# Reshaping an antibody interface with a TumE family protein

The target is a bacterial toxin-antitoxin system protein of the TumE family, or possibly one domain of it: MLILKLLSDADFIVSYEVHDYRQWDRGFYYNIRIVFIDSSMLIAREYIDEPQRDYSFHWQNSDNKLLKRWDNAPHYRELMTFPYHMHMESWVIESMVVSLEDVLTQIEGILKDKKS

The starting binder is an antibody Fv with heavy and light variable domains: VH: DVQLQESGPSLVKPSQTLSLTCSVTGDSIEYNDWSWIRKFPGNRLEYMGYVLTIGHKDYNPSLKSRISITRDTSKNQYYLDLNSVTTEDTATYYCANWGLRYWGQGTLVTVSA VL: DIVLTQSPATLSVTPGNSVSLSCRASQSVSSYLHWYQQKSHESPRLLIKYASTRMSGIPSRFSGSGSGTDFTLSINSVETEDFGMYFCQQDYSSNLTFGGGTKLEIK

Backbone model:
């Protein structure tokens, strides 16, 4: 799995744990927990069953408090159809074009800016 | 050490809703993915469906009209509801993770008048 | 649905002998075929993933082989603890299915 090589080669990642992984003829699903050099953690989930793609990337600090989330998952879509005043436009737009590699690049930049 | 335990009634009457709870210890259900499976008399296993943490759910087509799988992360539990049961729904019900690595002990549910 | 046909339905064996259990898929499932053991009054136990990958803690006397439509679980030198039901399971399609099982019993 190409993603696991990317995680293993990154100097800002300490470790990762694959909780779930499945691949089939039209897609895949993974649920991976990634620990960074500052002890923060990303819980990365992506589901593809072509043409459908759903994902949730949840970044939290060592106290399990949310730092940032990139999400277009069905439970967010269910929530967005329910409350009118949720600020969904920026989340939805950001969510629809984000890959795990994009998320890792953003996190890398944040972590390395703290060192510089 | 993830552990799963099914609970609920052992006897349900036809046309009622079968409701089961899976209690999980050793990990949070908020960030893990979950399944229900049943075993009929005669040892036939049937995959019932799943819920992923990203909200995606899918059900066995034979059950799709009457099954619901939900969760409550504050209680670290997930649930099976099977509507309009018949005697053919008599089975041992198992909760498991989505990868089917960790299974509960199973709970026998009998559907009879 | 992808139908998994297991044979034989019952296999009687004297401990120490070796056996092979068959699983045949109604269409190709590539290598997405997994094997489970279920002893009486226990939950299923995953033995083999992806046709041939033995899970951690599973004795080396268990092995799996095959791809496509024909798969085999082999048990070299059966031990008394090995008696019970064996199921194959596919997740090549999103609608997961199990085989009908093979009962391994003492001869």

The site lies mostly on the target's β-strands, where Tyr29, Ile43 and Tyr47 offer nonpolar surface among charged residues such as Asp20, Arg22, Arg33 and Arg45. At the start, heavy CDR-H1 meets the area around target Asn31, CDR-H2 covers Arg45 and Tyr47, and CDR-H3 rests against Asp20, Arg22 and Tyr29. The light chain reaches target Arg22, Gln23 and Asp25. Numbering is sequential along each chain and follows no antibody scheme.

All structures and outcomes here are computed predictions, untested by experiment. Each variant is built on, and compared with, the best design so far, called the incumbent. Its replacements carry forward only if it improves on that design.

## 1. Heavy p.Tyr31Phe + heavy p.Trp98Phe

This pair of aromatic replacements is predicted to be beneficial, and both enter the incumbent. In CDR-H1, Phe31 keeps the tyrosine's contacts with target Asn31, Ile43 and His58, adding packing against Arg45 and a backbone hydrogen bond to Arg33. In CDR-H3, Phe98 still lies against target Asp20, Arg22 and Tyr29 and gains a backbone hydrogen bond to Arg22. The trimmer side chains may let the loops settle closer, though their contributions cannot be separated.

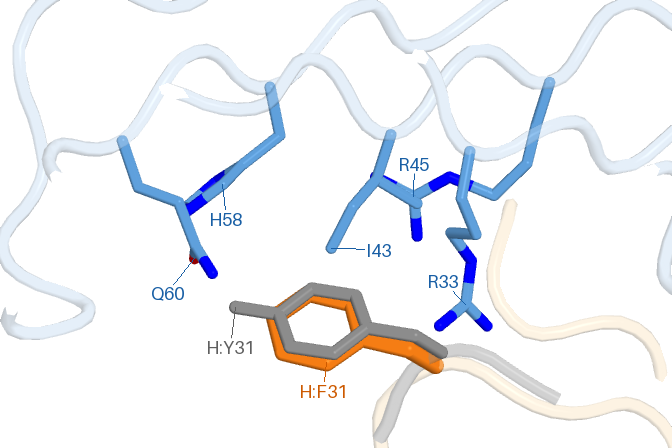
Heavy p.Tyr31Phe, with the old side chain gray, the new one orange, and target residues including Arg33, Ile43, Arg45 and His58 blue. Throughout, dashed lines are the polar contacts of just the one model drawn; the discussion ignores those that don't recur across predictions.

## 2. Heavy p.Tyr50Arg + heavy p.Gly99Glu

The variant is predicted to be strongly deleterious. In the incumbent, heavy Tyr50 only grazes target Arg22 and Tyr47, and heavy Gly99 just reaches target Asp20. The new complex cannot be modelled reliably, so no new contacts explain the loss. Repulsion is plausible, since each replacement puts a charge near a like charge.

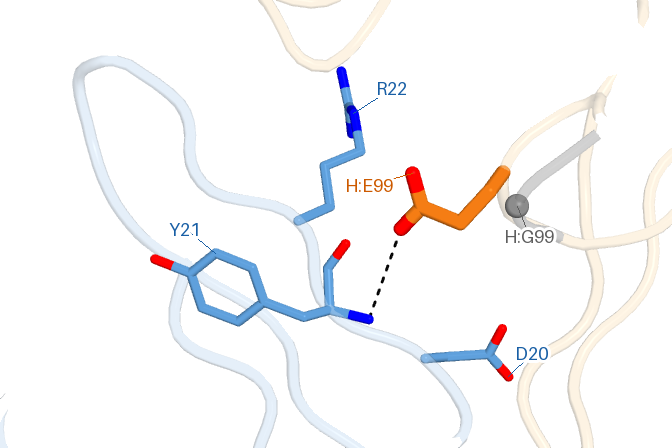
Heavy p.Gly99Glu with target Asp20, Tyr21 and Arg22.

## 3. Heavy p.Phe31Leu + heavy p.Gly99Asp

These replacements are predicted to diminish binding. Heavy Leu31 retains target Asn31 and Ile43 but loses the packing against Arg45 and His58 and the backbone bond to Arg33. Heavy Asp99 brings a negative charge close to target Asp20. Either the missing ring or the repulsion could outweigh a new backbone hydrogen bond between heavy Asp33 and target Asp20.

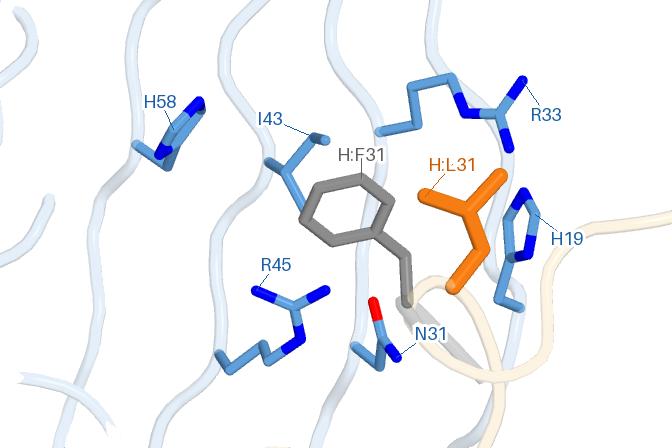
Heavy p.Phe31Leu among target Asn31, Arg33, Ile43, Arg45 and His58.

## 4. Heavy p.Thr53Ser + light p.Ser94Arg

This variant is expected to be a much stronger binder and becomes the incumbent. In CDR-L3, Ser94 hardly reaches target Trp24, whereas Arg94 lies against Trp24 and Asp49 and forms a salt bridge with the latter. Arginine suits that pairing, offering a long stem to the ring and a positive tip to the acid. Heavy Ser53 keeps the threonine's hydrogen bond to target Arg45. The arginine makes the more visible change, but shedding the methyl group may also help.

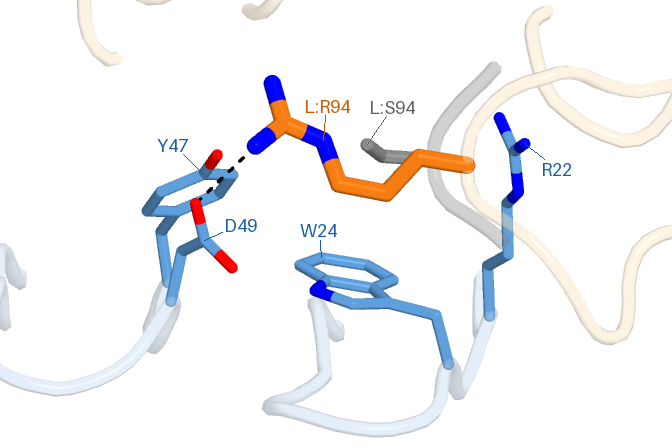
Light p.Ser94Arg with target Arg22, Trp24, Tyr47 and Asp49.

## 5. Heavy p.His56Ile + light p.Tyr32Gly

Together these are predicted to boost binding, and both carry forward. In CDR-H2, Ile56 gives up the histidine's hydrogen bond to target Asp54, stays against Tyr47 and Asp54, and also reaches Pro74, a natural partner for a nonpolar side chain. In CDR-L1, Gly32 loses the tyrosine's hydrogen bond and packing with target Gln23, which suggests that this contact is dispensable.

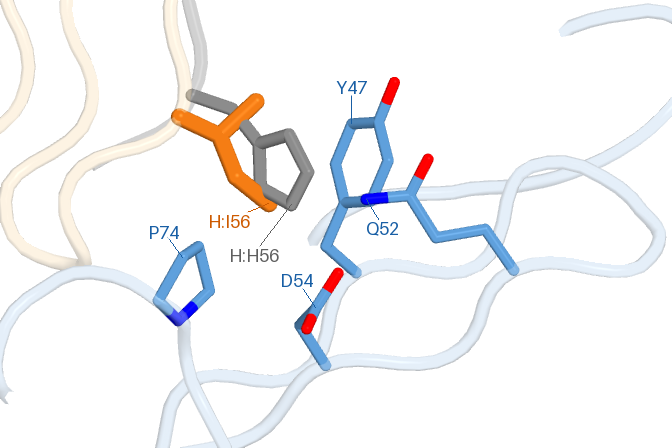
Heavy p.His56Ile beside target Tyr47, Gln52, Asp54 and Pro74.

## 6. Heavy p.Asn32Leu + light p.Arg94Lys

The combination is predicted to be neutral, so the incumbent stays. Light Lys94 preserves the packing with target Trp24 and the salt bridge to Asp49, and adds a hydrogen bond to Tyr47. Heavy Leu32 loses the asparagine's hydrogen bonds to target His19 and Arg33. Elsewhere, heavy Phe31 loses its bond to target Arg33 while heavy Tyr47 gains one to target Arg22. Gains and losses may cancel.

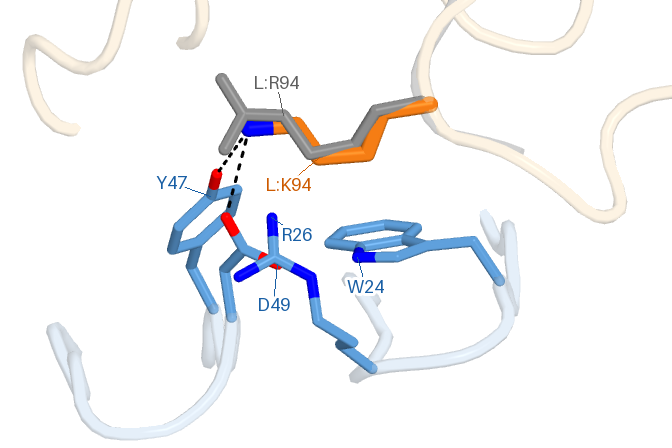
Light p.Arg94Lys with target Trp24, Arg26, Tyr47 and Asp49.

## 7. Heavy p.Asp33Glu + heavy p.Ile54Leu

This chemically conservative pair is predicted to be severely damaging. Heavy Glu33 keeps the hydrogen bonds to target Tyr29 and Asn31 and now also presses against Asn31. Heavy Leu54 spreads its packing to target Tyr55 and Ser56 but loses the backbone-to-backbone hydrogen bond with His75. With so much contact retained, the size of the loss is only partly explained; exact length and branching may matter here.

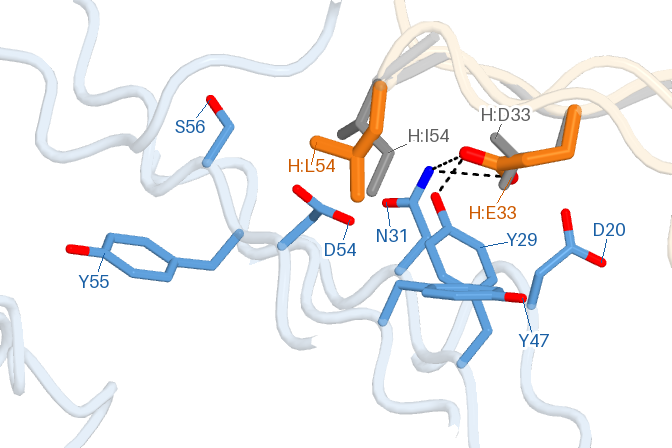
Heavy p.Asp33Glu + heavy p.Ile54Leu near target Tyr29, Asn31, Asp54, Tyr55 and Ser56.

## 8. Heavy p.Ser53Gly + heavy p.Phe98Leu

A weaker binder is expected. Heavy Gly53 has no hydroxyl, and the hydrogen bond to target Arg45 disappears. Heavy Leu98 still meets target Asp20 and Tyr29 but lets go of Arg22, perhaps because arginine favors a flat aromatic partner. New hydrogen bonds form elsewhere, but light Tyr92 loses its backbone bond with target Asp25, and light Arg94 its packing against target Asp49.

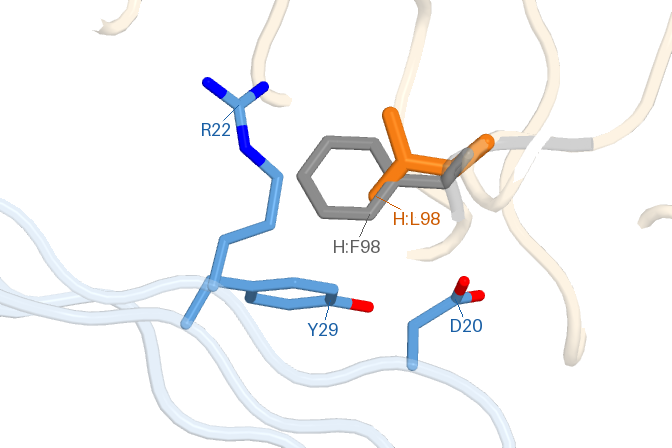
Heavy p.Phe98Leu with target Asp20, Arg22 and Tyr29.

## 9. Heavy p.Asp33Asn + light p.Tyr50His

These replacements are predicted to diminish binding sharply. Heavy Asp33 sits near the like charge of target Asp20, and Asn33 turns that encounter into a hydrogen bond. It keeps target Tyr29 but loses the bond to Asn31, which may matter more than the relief from repulsion. In CDR-L2, His50 gives up only a faint contact with target Tyr21.

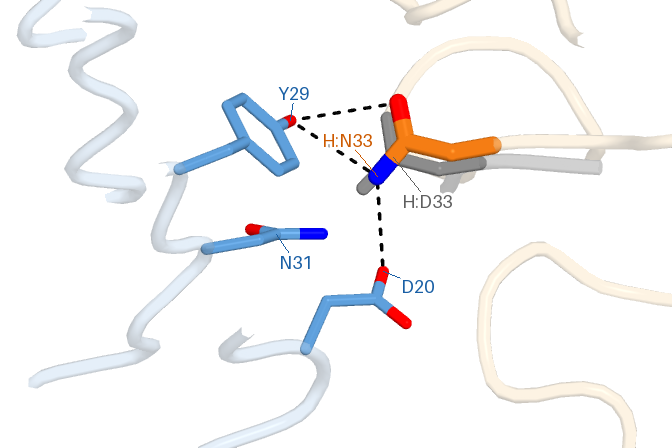
Heavy p.Asp33Asn beside target Asp20, Tyr29 and Asn31.

## 10. Heavy p.Phe31Lys + heavy p.Ser53Pro

The pair is predicted to be highly deleterious. No dependable arrangement of the complex emerges, so any explanation rests on the old contacts. Heavy Lys31 would put a positive charge where a ring meets target Ile43, Arg45 and His58. Heavy Pro53 would remove the hydroxyl available to target Arg45 and constrain the loop.

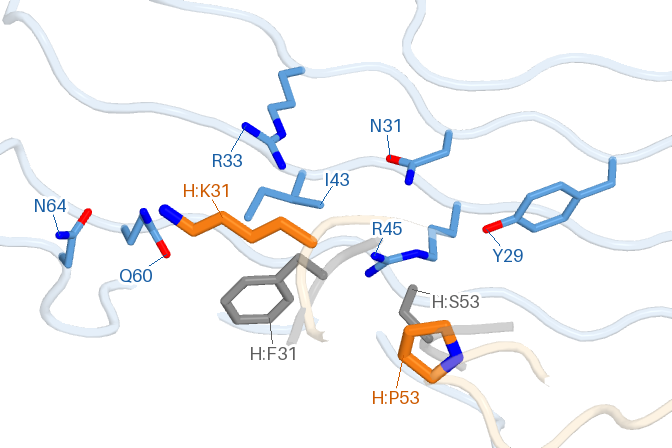
Heavy p.Phe31Lys + heavy p.Ser53Pro with target Asn31, Arg33, Ile43 and Arg45.

## 11. Heavy p.Asn32Tyr + heavy p.Ser53Glu

This variant is expected to be a far weaker binder. Heavy Glu53 exchanges a hydrogen bond to target Arg45 for a salt bridge. Heavy Tyr32 trades hydrogen bonds with target His19 and Arg33 for packing against His19 and a backbone bond to Arg45. CDR-H1 gains other polar contacts, but its Phe31 loses the bond to target Arg33 and the packing against His58. The larger side chains may displace the loop at a cost that new salt bridges cannot repay.

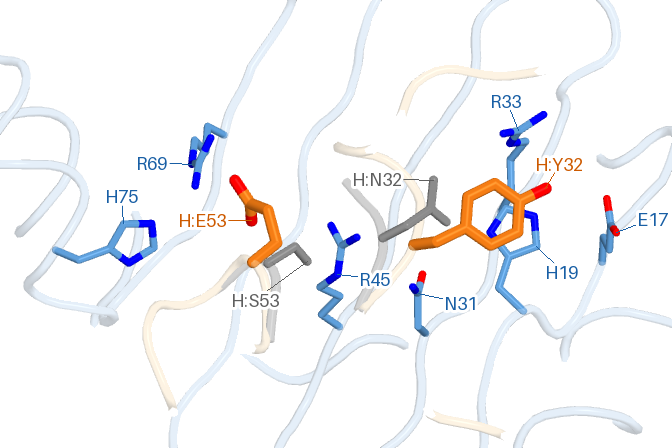
Heavy p.Asn32Tyr + heavy p.Ser53Glu near target His19, Asn31, Arg33 and Arg45.

## 12. Light p.Asp91Leu + light p.Ser93Phe

These CDR-L3 replacements are predicted to be tolerated without gain, and neither is kept. Light Leu91 rests against target Arg22 as the aspartate does, suggesting that the charge is not essential in this incumbent. Light Phe93 exchanges the serine's glancing contact with target Trp24 for packing against Asp25, a polar partner that probably offers a ring little.

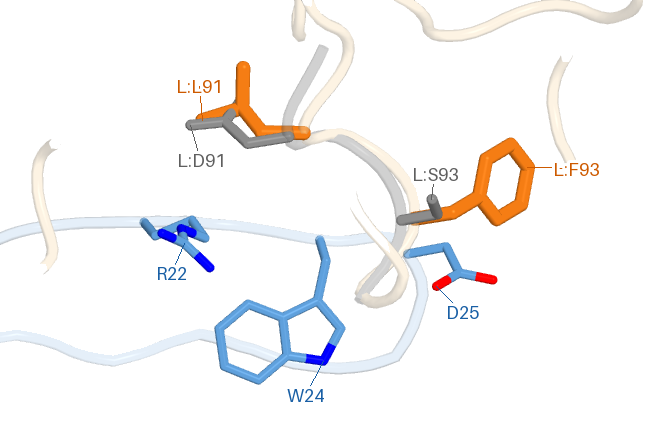
Light p.Asp91Leu + light p.Ser93Phe with target Arg22, Trp24 and Asp25.

## 13. Heavy p.Asp33Asn + heavy p.Ile54Thr

A large loss of binding is predicted. Heavy Asn33 still touches target Tyr29 but hydrogen-bonds to neither Tyr29 nor Asn31. The smaller, more polar heavy Thr54 keeps only target Asp54, losing Tyr29, Arg45 and His75. Heavy Leu52 and Ile56 also lose their packing against target Tyr29 and Tyr47, respectively. CDR-H2 appears to loosen as a whole, despite some new polar contacts from CDR-H1.

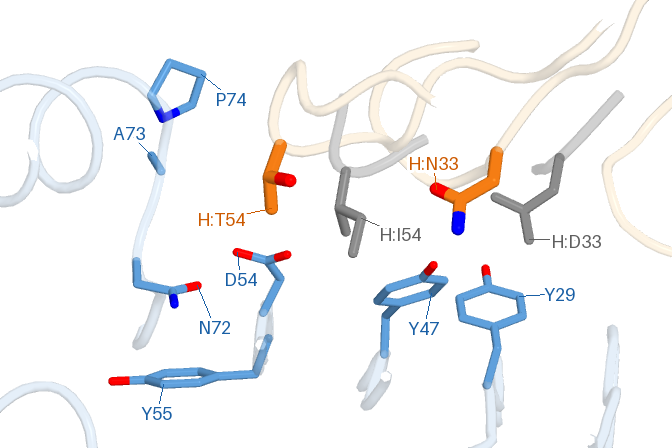
Heavy p.Asp33Asn + heavy p.Ile54Thr among target Tyr29, Tyr47, Asp54 and Pro74.

## 14. Heavy p.Asp33Asn + heavy p.Ile56Leu

The combination is predicted to be very damaging. Heavy Asn33 bonds to target Asp20 and Tyr29 but not Asn31, while heavy Leu56 keeps target Tyr47 and Asp54 but misses Pro74. Heavy p.Asp33Asn has now fared badly with three different partners, always losing the bond to target Asn31. It is the likely common cause, although none of these variants tests it alone.

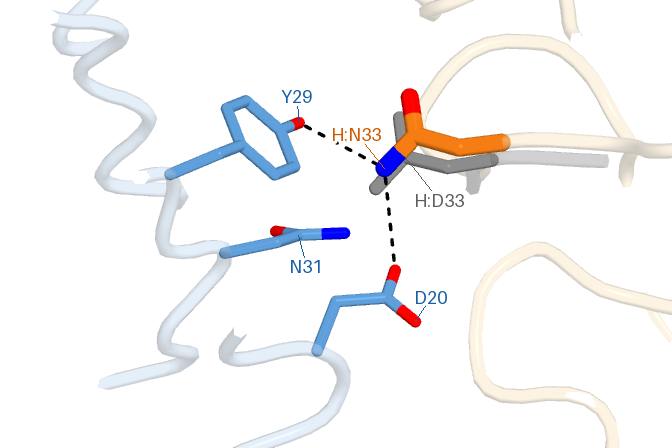
Heavy p.Asp33Asn with target Asp20, Tyr29 and Asn31.

## 15. Heavy p.Tyr50Gln + light p.Arg94Val

This pair is predicted to be deleterious. Light Val94 still meets target Trp24 but has neither the reach nor the charge to pair with Asp49. Heavy Gln50 turns a marginal contact with target Arg22 into a hydrogen bond, light Asp91 gains a salt bridge to the same arginine, and heavy Asp58 bonds to target Tyr47. The net loss suggests that the bridge to target Asp49 is valuable.

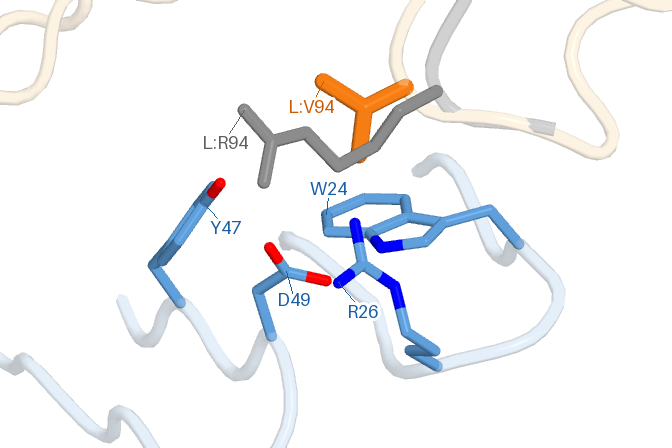
Light p.Arg94Val beside target Trp24, Arg26, Tyr47 and Asp49.

## 16. Heavy p.Phe31Tyr + heavy p.Ser53Thr

Restoring these two starting residues is predicted to diminish binding greatly. Heavy Tyr31 keeps target Asn31, Ile43 and Arg45 but loses His58 and the backbone bond to Arg33. Heavy Thr53 retains its hydrogen bond to target Arg45 and adds packing there. Only a hydroxyl and a methyl group are added, so space around that arginine may be tight, though either group could be responsible.

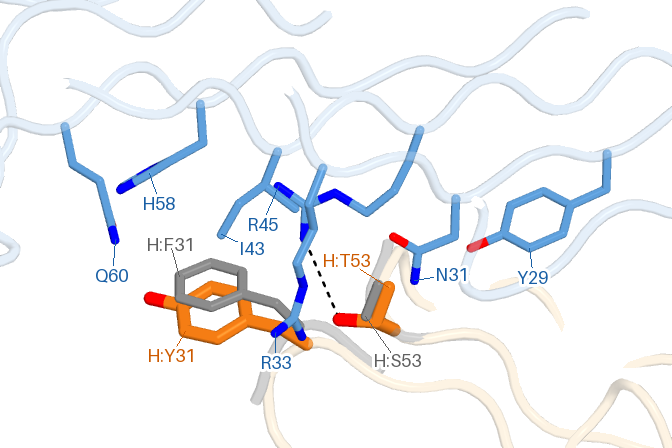
Heavy p.Phe31Tyr + heavy p.Ser53Thr with target Arg33, Ile43, Arg45 and His58.

## 17. Heavy p.Gly55Asn + light p.Tyr50Asp

The predicted effect is neutral, leaving the incumbent in place. Heavy Gly55 only brushes target His75, as light Tyr50 does target Tyr21, and neither new residue holds a lasting contact. Both side-chain positions seem peripheral to the interface.

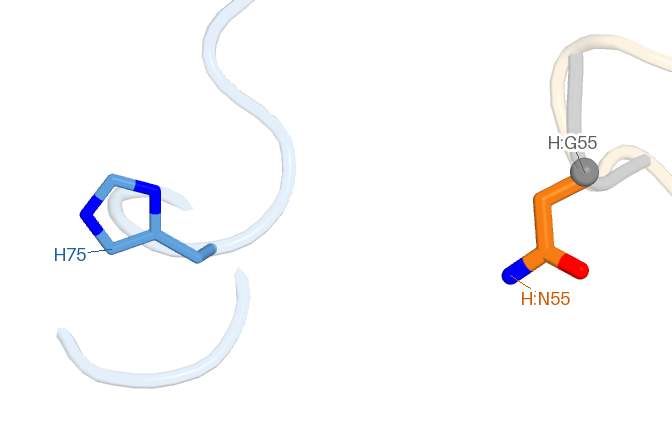
Heavy p.Gly55Asn with target His75.

## 18. Heavy p.Ile54Val + light p.Tyr50Asp

This variant is expected to be a weaker binder. Heavy Val54, one carbon smaller than isoleucine, keeps target Arg45 but loses Tyr29, Asp54 and the backbone bond with His75. Light Asp50 again makes no persistent contact. Because it also appears in the neutral variant 17, the valine is the probable cause.

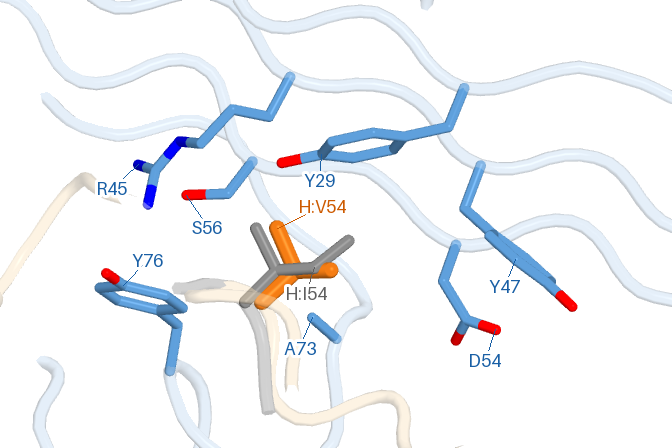
Heavy p.Ile54Val among target Tyr29, Arg45, Tyr47 and Asp54.

## The final design

The best design is variant 5, which is expected to be a much stronger binder than the start. It carries heavy p.Tyr31Phe + p.Thr53Ser + p.His56Ile + p.Trp98Phe and light p.Tyr32Gly + p.Ser94Arg, and its interface is modelled with confidence.

Its sequence is: VH: DVQLQESGPSLVKPSQTLSLTCSVTGDSIEFNDWSWIRKFPGNRLEYMGYVLSIGIKDYNPSLKSRISITRDTSKNQYYLDLNSVTTEDTATYYCANFGLRYWGQGTLVTVSA VL: DIVLTQSPATLSVTPGNSVSLSCRASQSVSSGLHWYQQKSHESPRLLIKYASTRMSGIPSRFSGSGSGTDFTLSINSVETEDFGMYFCQQDYSRNLTFGGGTKLEIK

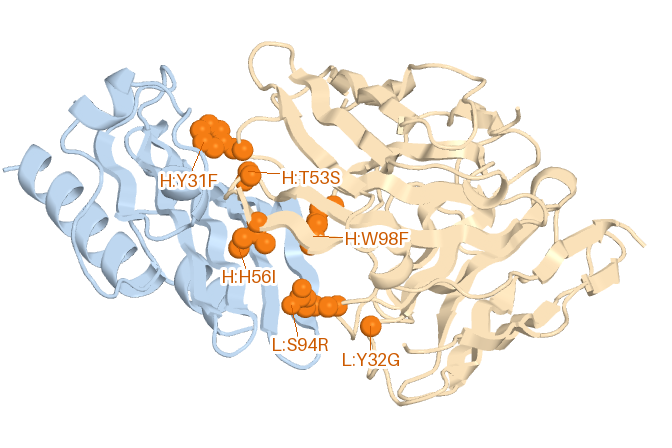
The whole final complex, with the target pale blue, the binder pale orange and the side chains that differ from the start as orange spheres.

## What this target wants from a binder

The predictions favor a closely fitted heavy chain, although paired replacements make each single-position preference an inference. Phenylalanine suits heavy 31, against target Ile43, Arg45 and His58, and heavy 98, against target Asp20, Arg22 and Tyr29. Aspartate is favored at heavy 33, where it bonds to target Tyr29 and Asn31 despite the nearby Asp20.

In CDR-H2, the favored pattern is a small Ser53 bonding to target Arg45, Ile54 fitting against Tyr29, Arg45 and Asp54 with its backbone bonded to His75, and Ile56 spanning Tyr47 and Pro74. At light 94, the models prefer a long positive side chain, arginine or apparently lysine, that covers target Trp24 and pairs with Asp49. Light 32, 50, 91 and 93 and heavy 55 appear more forgiving.

The predictions argue against acids at heavy 99, extra bulk at heavy 53, removing the rings at heavy 31 or 98, and even conservative replacements at heavy 33 or 54. An added hydrogen bond or salt bridge is not expected to improve binding when it comes at the expense of these central contacts.